Target: invasion protein from Amylibacter (the sequence may be a single domain of it): MKLTVCSITLALGMTASSLAMAQSDETETPTTETPATEAPATPTEAPAESEAAPAQNETFPVASDDDGEVQLGQEFIRETHGDWQVRCIKGDEADACSLYQLLKDSDGNSVAEFNVVALPKGSQAVAGVTFITPLGTLLPSGAKMRIDSGKVRNYEYSWCEKSGCISRFGLPNSELDALKKGANAVMTITSVGAPDKPIPLAVSLTGITAAWDAIAPK

Starting minibinder: SRRARAYIRAYRAFARRKGDPELEEFFEAIARSYGDDEDDESEALFLARALLRARRGGPSLARLLRR

The two are predicted to dock like this:
């Protein structure tokens, strides 16, 4: 492929509707804005009888199967702590549990999954993270994590499959501790369609300490 | 370790319930390739969890680009 150094980019001048005007005067109208504003008690008839909490079980109705018996290989939510779920897969000797949070962008769209597993004692990392983002993620930009005003850590993606691109990385105890003590964390990804516009995804730290304690090795 | 082997069996059972023989074969291969004499337990759990989550289906980048 031949490289052209003469890539012309037209600057799209924004038509400024700025133009002001003279001001003159004016003003005086006594703002009769004191409408009693007695907002009529508009009866907000809103029994969204849409039964029940659709938002809370919008996806998989896990706990409602109610037979109390989780079958081998079935995924279930064992506990919820703040914004973190302890999700487990039923095993024949021990259940395989992890922490889970669905990450949303600033418009509220679900974008990525943040999963945490406890690693065995003696490992250099105490937790393993599996971060899953949509297909079309720009992989060379990596997955960036920042806790509060700390350093931005950049993690590589390992592979992509039909359901998304996966970055897996370990957290040493100092970084897990920063998440437990932090107020805000953000994962930042980049789309191949807009490589100059990073996409920040908030990671709630609410409940993470209790959630971690529920899965940490003893 | 015993815990890692138990987790891998849980993930294989999950793949079987999903009817996904490729995923089941993958977890079986992971179980065979991670022996007890290495520090493979954390990576086996890590990979098994990653692959399981990758197969659940996630948000589409199309939603992100739909602007």
């Amino acid at each position: 492929m031949k490289l052209t150094v003469c890539s012309i980019t037209l600057a799209l001048g924004m038509t400024a509707s700025s133009l002001a005007m003279a001001q003159s005067d004016e003003t005086e109208t006594p703002t009769t804005e004191t409408p009693a504003t007695e907002a009529p008690a508009t009866p907000t008839e809103a029994p969204a009888e849409s039964e029940a909490a659709p938002a809370q079980n919008e996806t998989f109705p896990v706990a409602s199967d109610d037979d109390g018996e989780v079958q081998l290989g079935q995924e279930f939510i064992r506990e919820t702590h703040g914004d973190w779920q302890v999700r487990c897969i039923k095993g024949d000797e021990a259940d395989a549990c992890s922490l889970y949070q669905l990450l949303k962008d600033s418009d509220g769209n679900s974008v990525a999954e943040f999963n945490v597993v406890a690693l065995p004692k003696g490992s250099q990392a105490v937790a393993g993270v599996t971060f899953i983002t949509p297909l079309g993620t720009l992989l060379p930009s990596g997955a960036k994590m920042r806790i509060d005003s700390g350093k931005v850590r950049n993690y590589e993606y390992s592979w992509c499959e039909k359901s998304g691109c996966i970055s897996r990385f370990g957290l040493p105890n100092s970084e897990l501790d920063a998440l437990k003590k932090g107020a805000n964390a953000v994962m930042t990804i980049t789309s191949v369609g807009a490589p100059d516009k990073p996409i920040p995804l908030a990671v709630s730290l609410t409940g993470i300490t209790a959630a971690w304690d529920a899965i940490a090795p003893k | 370790s015993r815990r890692a082997r138990a987790y891998i069996r849980a993930y294989r059972a999950f793949a079987r319930r999903k009817g996904d023989p490729e995923l089941e074969e993958f977890f079986e291969a992971i179980a065979r390739s991670y022996g007890d004499d290495e520090d493979d337990e954390s990576e086996a759990l890590f990979l098994a969890r990653a692959l399981l989550r990758a197969r659940r289906g996630g948000p589409s980048l199309a939603r992100l680009l739909r602007r």

All structures here were computed rather than measured, so every effect on binding is a prediction.

## Trial 1: positions 9 and 14

R9S and F14I together were predicted to be severely damaging compared with the starting design, the initial reference. In that design's first helix, R9 formed salt bridges with target D92 and E93, and F14 lay against target G73 and I89. The variant could not be placed reliably. Losing the charge, the flat ring or both may have loosened this helix.

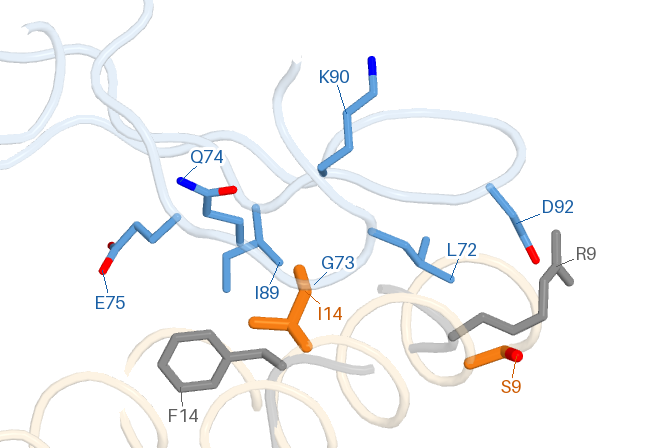
F14I and R9S overlaid on the reference pose near target G73, I89 and D92, with old side chains gray, new ones orange and target residues blue. Only one of the repeated predictions is pictured each time, with dashes for its possible hydrogen bonds; the text follows the consensus of the predictions, so the two can differ.

## Trial 2: positions 10 and 51

With A10V and L51N, the design was predicted to bind far worse. Binder A10 had only grazed the target around I89, K90 and G91, while L51, in the third helix, rested on target W159. No dependable pose emerged. Valine may have crowded a close approach, and asparagine was a polar substitute for a hydrophobic contact.

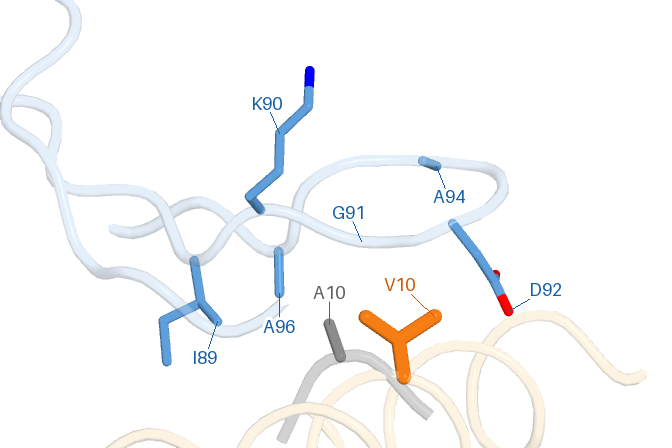
A10V overlaid on the reference pose beside target I89, K90, G91 and A96.

## Trial 3: positions 50, 59 and 61

A50H, P59Y and L61S were predicted to weaken binding. H50 kept alanine's contacts with target W159 and I166 and added a hydrogen bond to E161. In the binder's C-terminal loop, Y59 spread over target S110, V111, E113 and P134, where proline had only brushed S110. S61 exchanged leucine's contact with target P134 for a hydrogen bond to the L135 backbone. The pose shifted, and the new contacts may not have repaid the loss of a rigid proline and a hydrophobic leucine.

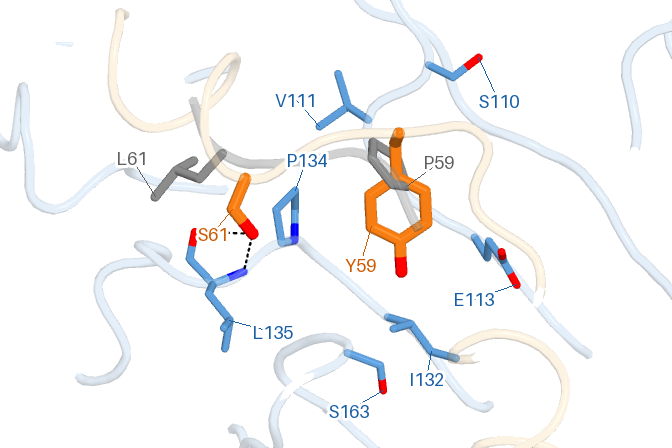
P59Y and L61S beside target S110, V111, E113, P134 and L135.

## Trial 4: positions 14 and 50

The pairing of F14D and A50L was predicted to be very damaging, and its placement was uncertain. Aspartate replaced the ring against target G73 and I89 with a negative charge, plausibly unwelcome so near target E75. Leucine added bulk where alanine had met target W159 and I166. Either could have been responsible.

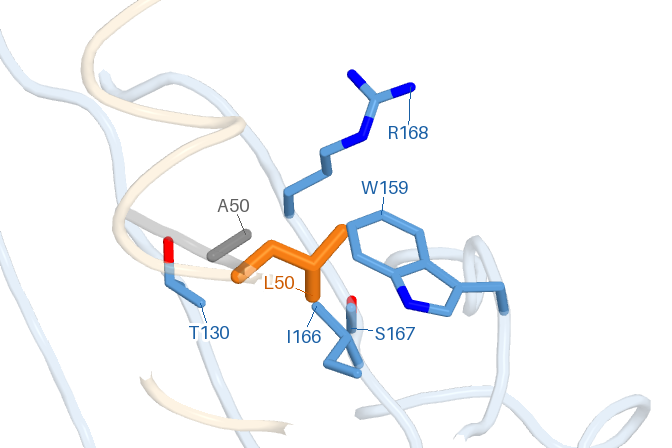
A50L overlaid on the reference pose among target T130, W159, I166 and R168.

## Trial 5: positions 6, 50 and 63

Much worse binding was predicted for A6F, A50K and R63H. Binder A6 had sat against target E93, and R63 had no stable partner. Without a trustworthy pose the cause remained open, but phenylalanine may have been too large at position 6, and K50 would have brought a positive charge close to target R168.

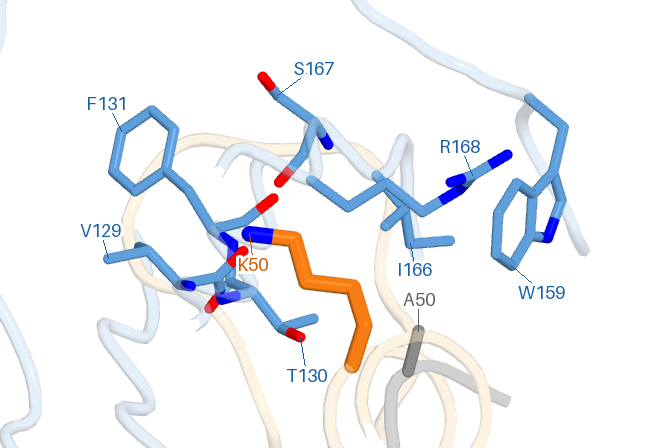
A50K overlaid on the reference pose near target T130, W159, I166 and R168.

## Trial 6: positions 9, 10 and 51

R9F, A10M and L51F were predicted to do severe damage, again leaving no reliable pose. Phenylalanine could not replace R9's salt bridges to target D92 and E93. Methionine enlarged position 10 beside target I89, and F51 needed more room than leucine against target W159. Added hydrophobic bulk did not help in this combination.

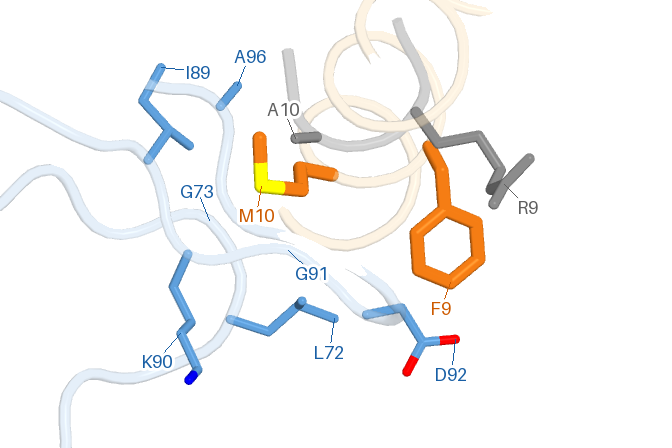
A10M and R9F near target I89, K90, G91 and D92.

## Trial 7: positions 10 and 42

The variant carrying A10N and S42T was predicted to bind far worse, and the complex could not be modeled with confidence. Binder S42 had contacted target L119, and threonine added a branch less suited to a helix. Asparagine, like valine and methionine earlier, enlarged position 10. This suggested limited room there, although each had come with other changes.

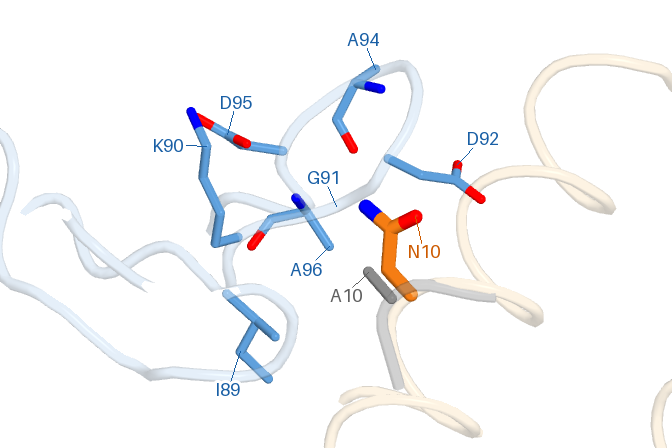
A10N overlaid on the reference pose beside target I89, G91, A94 and A96.

## Trial 8: positions 9, 14 and 47

R9K, F14Y and L47K were predicted to be highly damaging. The first two were conservative, keeping the charge facing target D92 and E93 and the ring facing G73 and I89. L47K put a positive charge where leucine had touched target W159 and R168, so repulsion was plausible. With no credible pose, however, neither conservative change could be cleared.

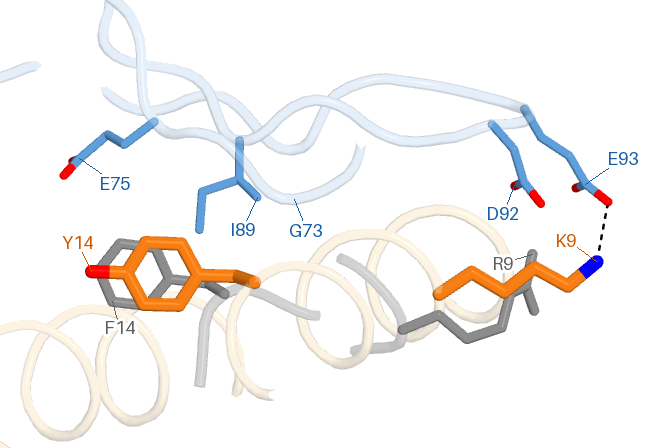
F14Y and R9K near target G73, E75, I89, D92 and E93.

## Trial 9: positions 42, 46 and 50

S42A, F46W and A50D were predicted to be advantageous. In the third helix, A42 kept serine's contact with target L119 and added P120. W46 retained phenylalanine's contacts with target G128, V129 and R168, reached V117 and F169, and hydrogen-bonded to T130, which a phenyl ring cannot do. D50 stayed against target W159, hydrogen-bonded to T130 and formed a salt bridge with R168. Binder R53 also gained a salt bridge to target E161 and a hydrogen bond to S163.

Matching the polar groups of T130 and R168 probably helped. That would fit the poorer variants with histidine, leucine or lysine at position 50, though no change was isolated. All three changes were carried into the new reference.

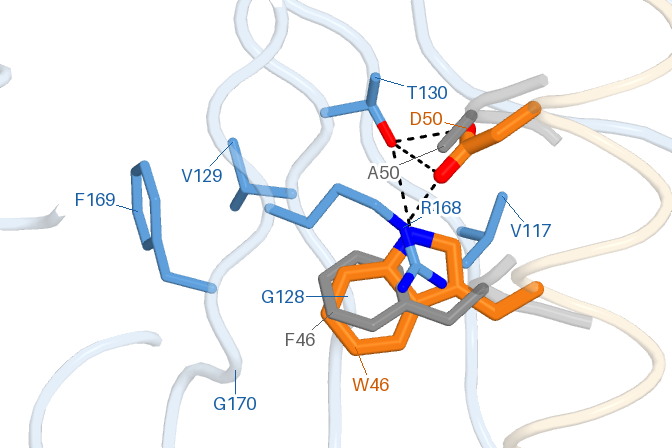
F46W and A50D among target V117, G128, V129, T130, R168 and F169.

## Trial 10: positions 56, 58 and 65

Against the updated reference, R56Y, G58L and L65A were predicted to bind worse. Y56 lost arginine's salt bridge to target E75 and only skimmed S163. L58 reached target A112, E113 and I132, where glycine had made little contact, but A65 gave up leucine's contact with G136. Binder R53 left target E161 and S163 for E75, moving near the like-charged R87. These losses apparently outweighed the new packing.

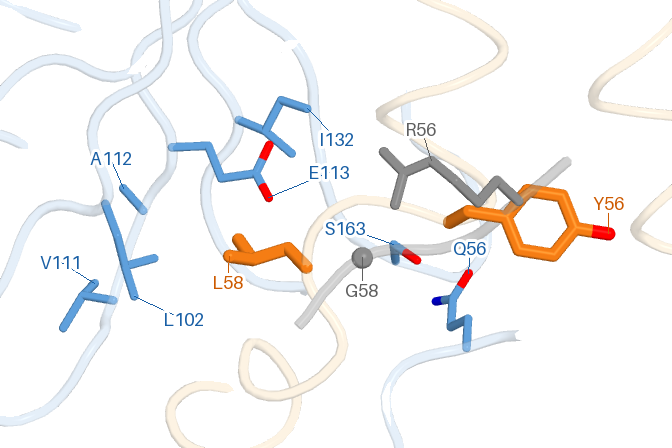
G58L and R56Y with target A112, E113, I132 and S163.

## Trial 11: positions 52 and 59

A drop in binding was predicted for L52F with P59I. F52 kept leucine's contact with target I89 and added E75, while I59 extended beyond proline's partner, target E113, to V111, A112 and P134. The pose moved, however: binder R53 lost target E161 and S163, and binder L61 lost V111. The larger side chains may have gained their contacts at their neighbors' expense.

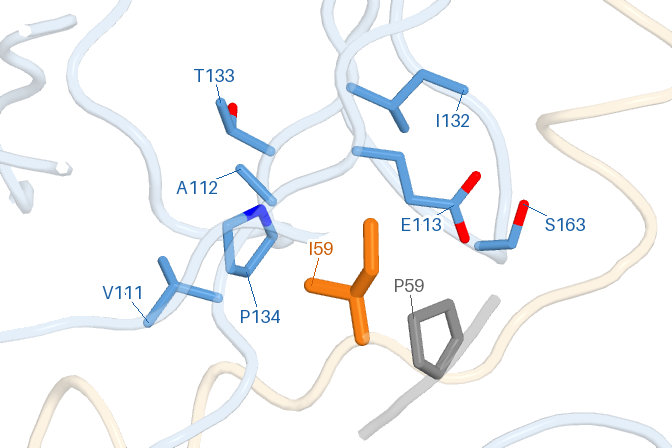
P59I near target V111, A112, E113 and P134, with the old binder overlaid on the new pose.

## Trial 12: positions 60, 61 and 66

S60D, L61K and R66M, all in the binder's loop, were predicted to be damaging. D60 lost serine's light touch on target S110. K61 abandoned leucine's patch of target V111, A112, T133 and P134 for target T59. M66 reached target P134 and S191, where arginine had no steady partner, but the pose shifted and binder A62 lost its backbone hydrogen bond to S110. As with serine earlier, a polar residue at position 61 seemed poorly suited to this largely nonpolar patch.

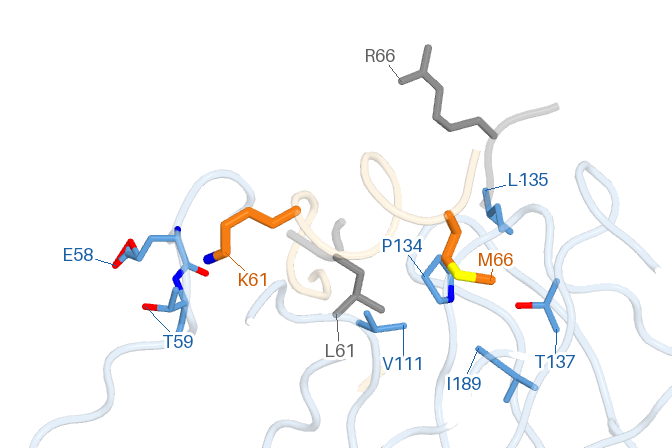
L61K and R66M near target T59, V111, P134 and L135.

## Trial 13: positions 38 and 59

Combining E38P with P59I was predicted to give worse binding. P38 lost glutamate's faint contact with target K121, G122 and S123. I59 again spread over the target around V111 and P134, the pose again shifted, and binder R53 and L61 lost the same partners as in trial 11. The repetition pointed toward P59I, without excluding a cost from E38P.

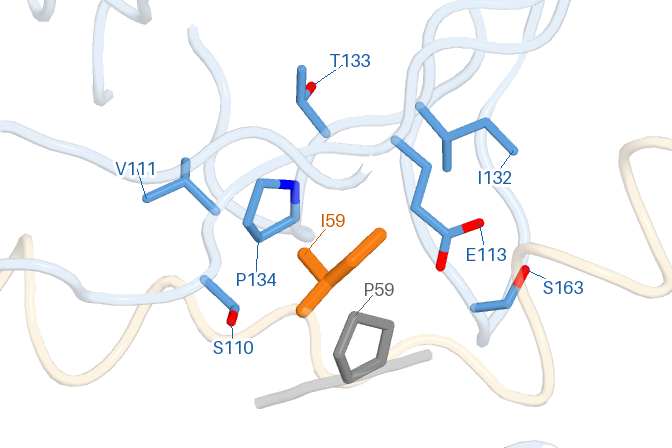
P59I beside target V111, E113, I132 and P134, with the old binder overlaid on the new pose.

## Trial 14: positions 49 and 54

R49F and A54V were predicted to bind far better. In the third helix, R49 had hydrogen-bonded to target S98 and touched V117. F49 gave up that bond but lay across target S98, N115, V117 and T130, an uncharged strand surface that plausibly suited a flat ring better than a charge. V54 kept alanine's contact with target E161. Binder E38 and D39 gained contact with target S123, while W46 lost V117. The contacts suggested F49 as the larger contributor, though it was not tested alone. Both changes joined the reference.

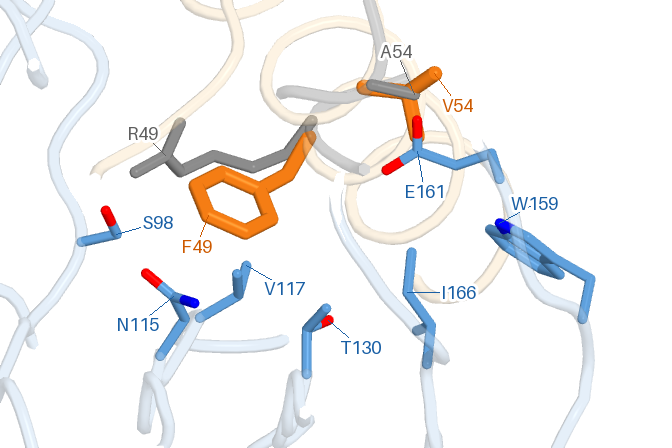
R49F and A54V with target S98, N115, V117, T130 and E161.

## Trial 15: positions 46 and 59

W46F and P59R were predicted to reduce binding. F46 kept most of tryptophan's contacts but lost target G170 and the hydrogen bond to T130. R59 added a salt bridge to proline's partner, target E113, while binder E38 and D39 lost S123. The decline fitted a role for the indole hydrogen bond, for proline's rigidity, or for both.

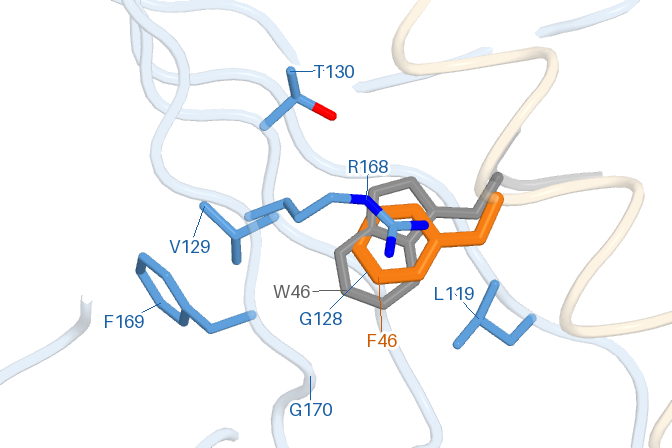
W46F among target L119, G128, V129, T130, R168 and G170.

## What the predictions favor

The best design came from trial 14. It carried S42A, F46W, R49F, A50D and A54V, had a confidently modeled interface and was predicted to bind far better than the start.

Final sequence: SRRARAYIRAYRAFARRKGDPELEEFFEAIARSYGDDEDDEAEALWLAFDLLRVRRGGPSLARLLRR

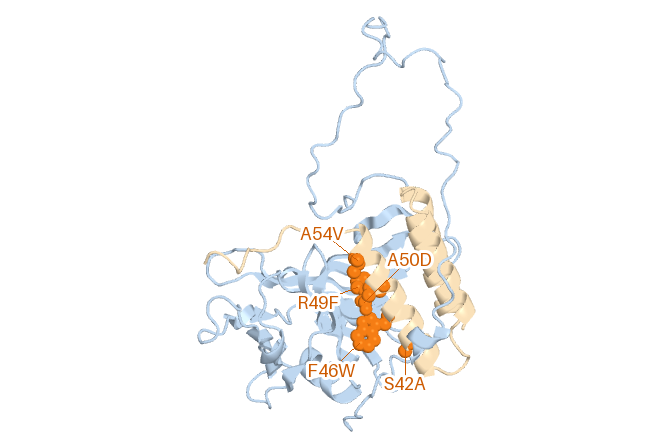
The whole final complex, with the target pale blue, the binder pale orange and side chains that differ from the start as orange spheres.

Because changes always came in groups, the preferences at single positions are inferences. In the binder's third helix, the predictions favor tryptophan at 46 to hydrogen-bond with target T130, phenylalanine at 49 over S98, N115 and V117, and aspartate at 50 opposite R168. Alanine at 42 and valine at 54 accompanied the gains, and arginines at 53 and 56 paired with target E113 and E75.

In the first helix, they favor keeping R9 against target D92 and E93, a small residue at 10, and F14 against target G73 and I89. In the loop, they favor proline at 59 and leucine at 61 on the target's V111 and P134 patch.

The features to avoid are bulk at binder position 10, positive charges at 47 or 50 near target R168, polar residues at 61, and larger loop side chains that gain contacts while displacing the existing ones.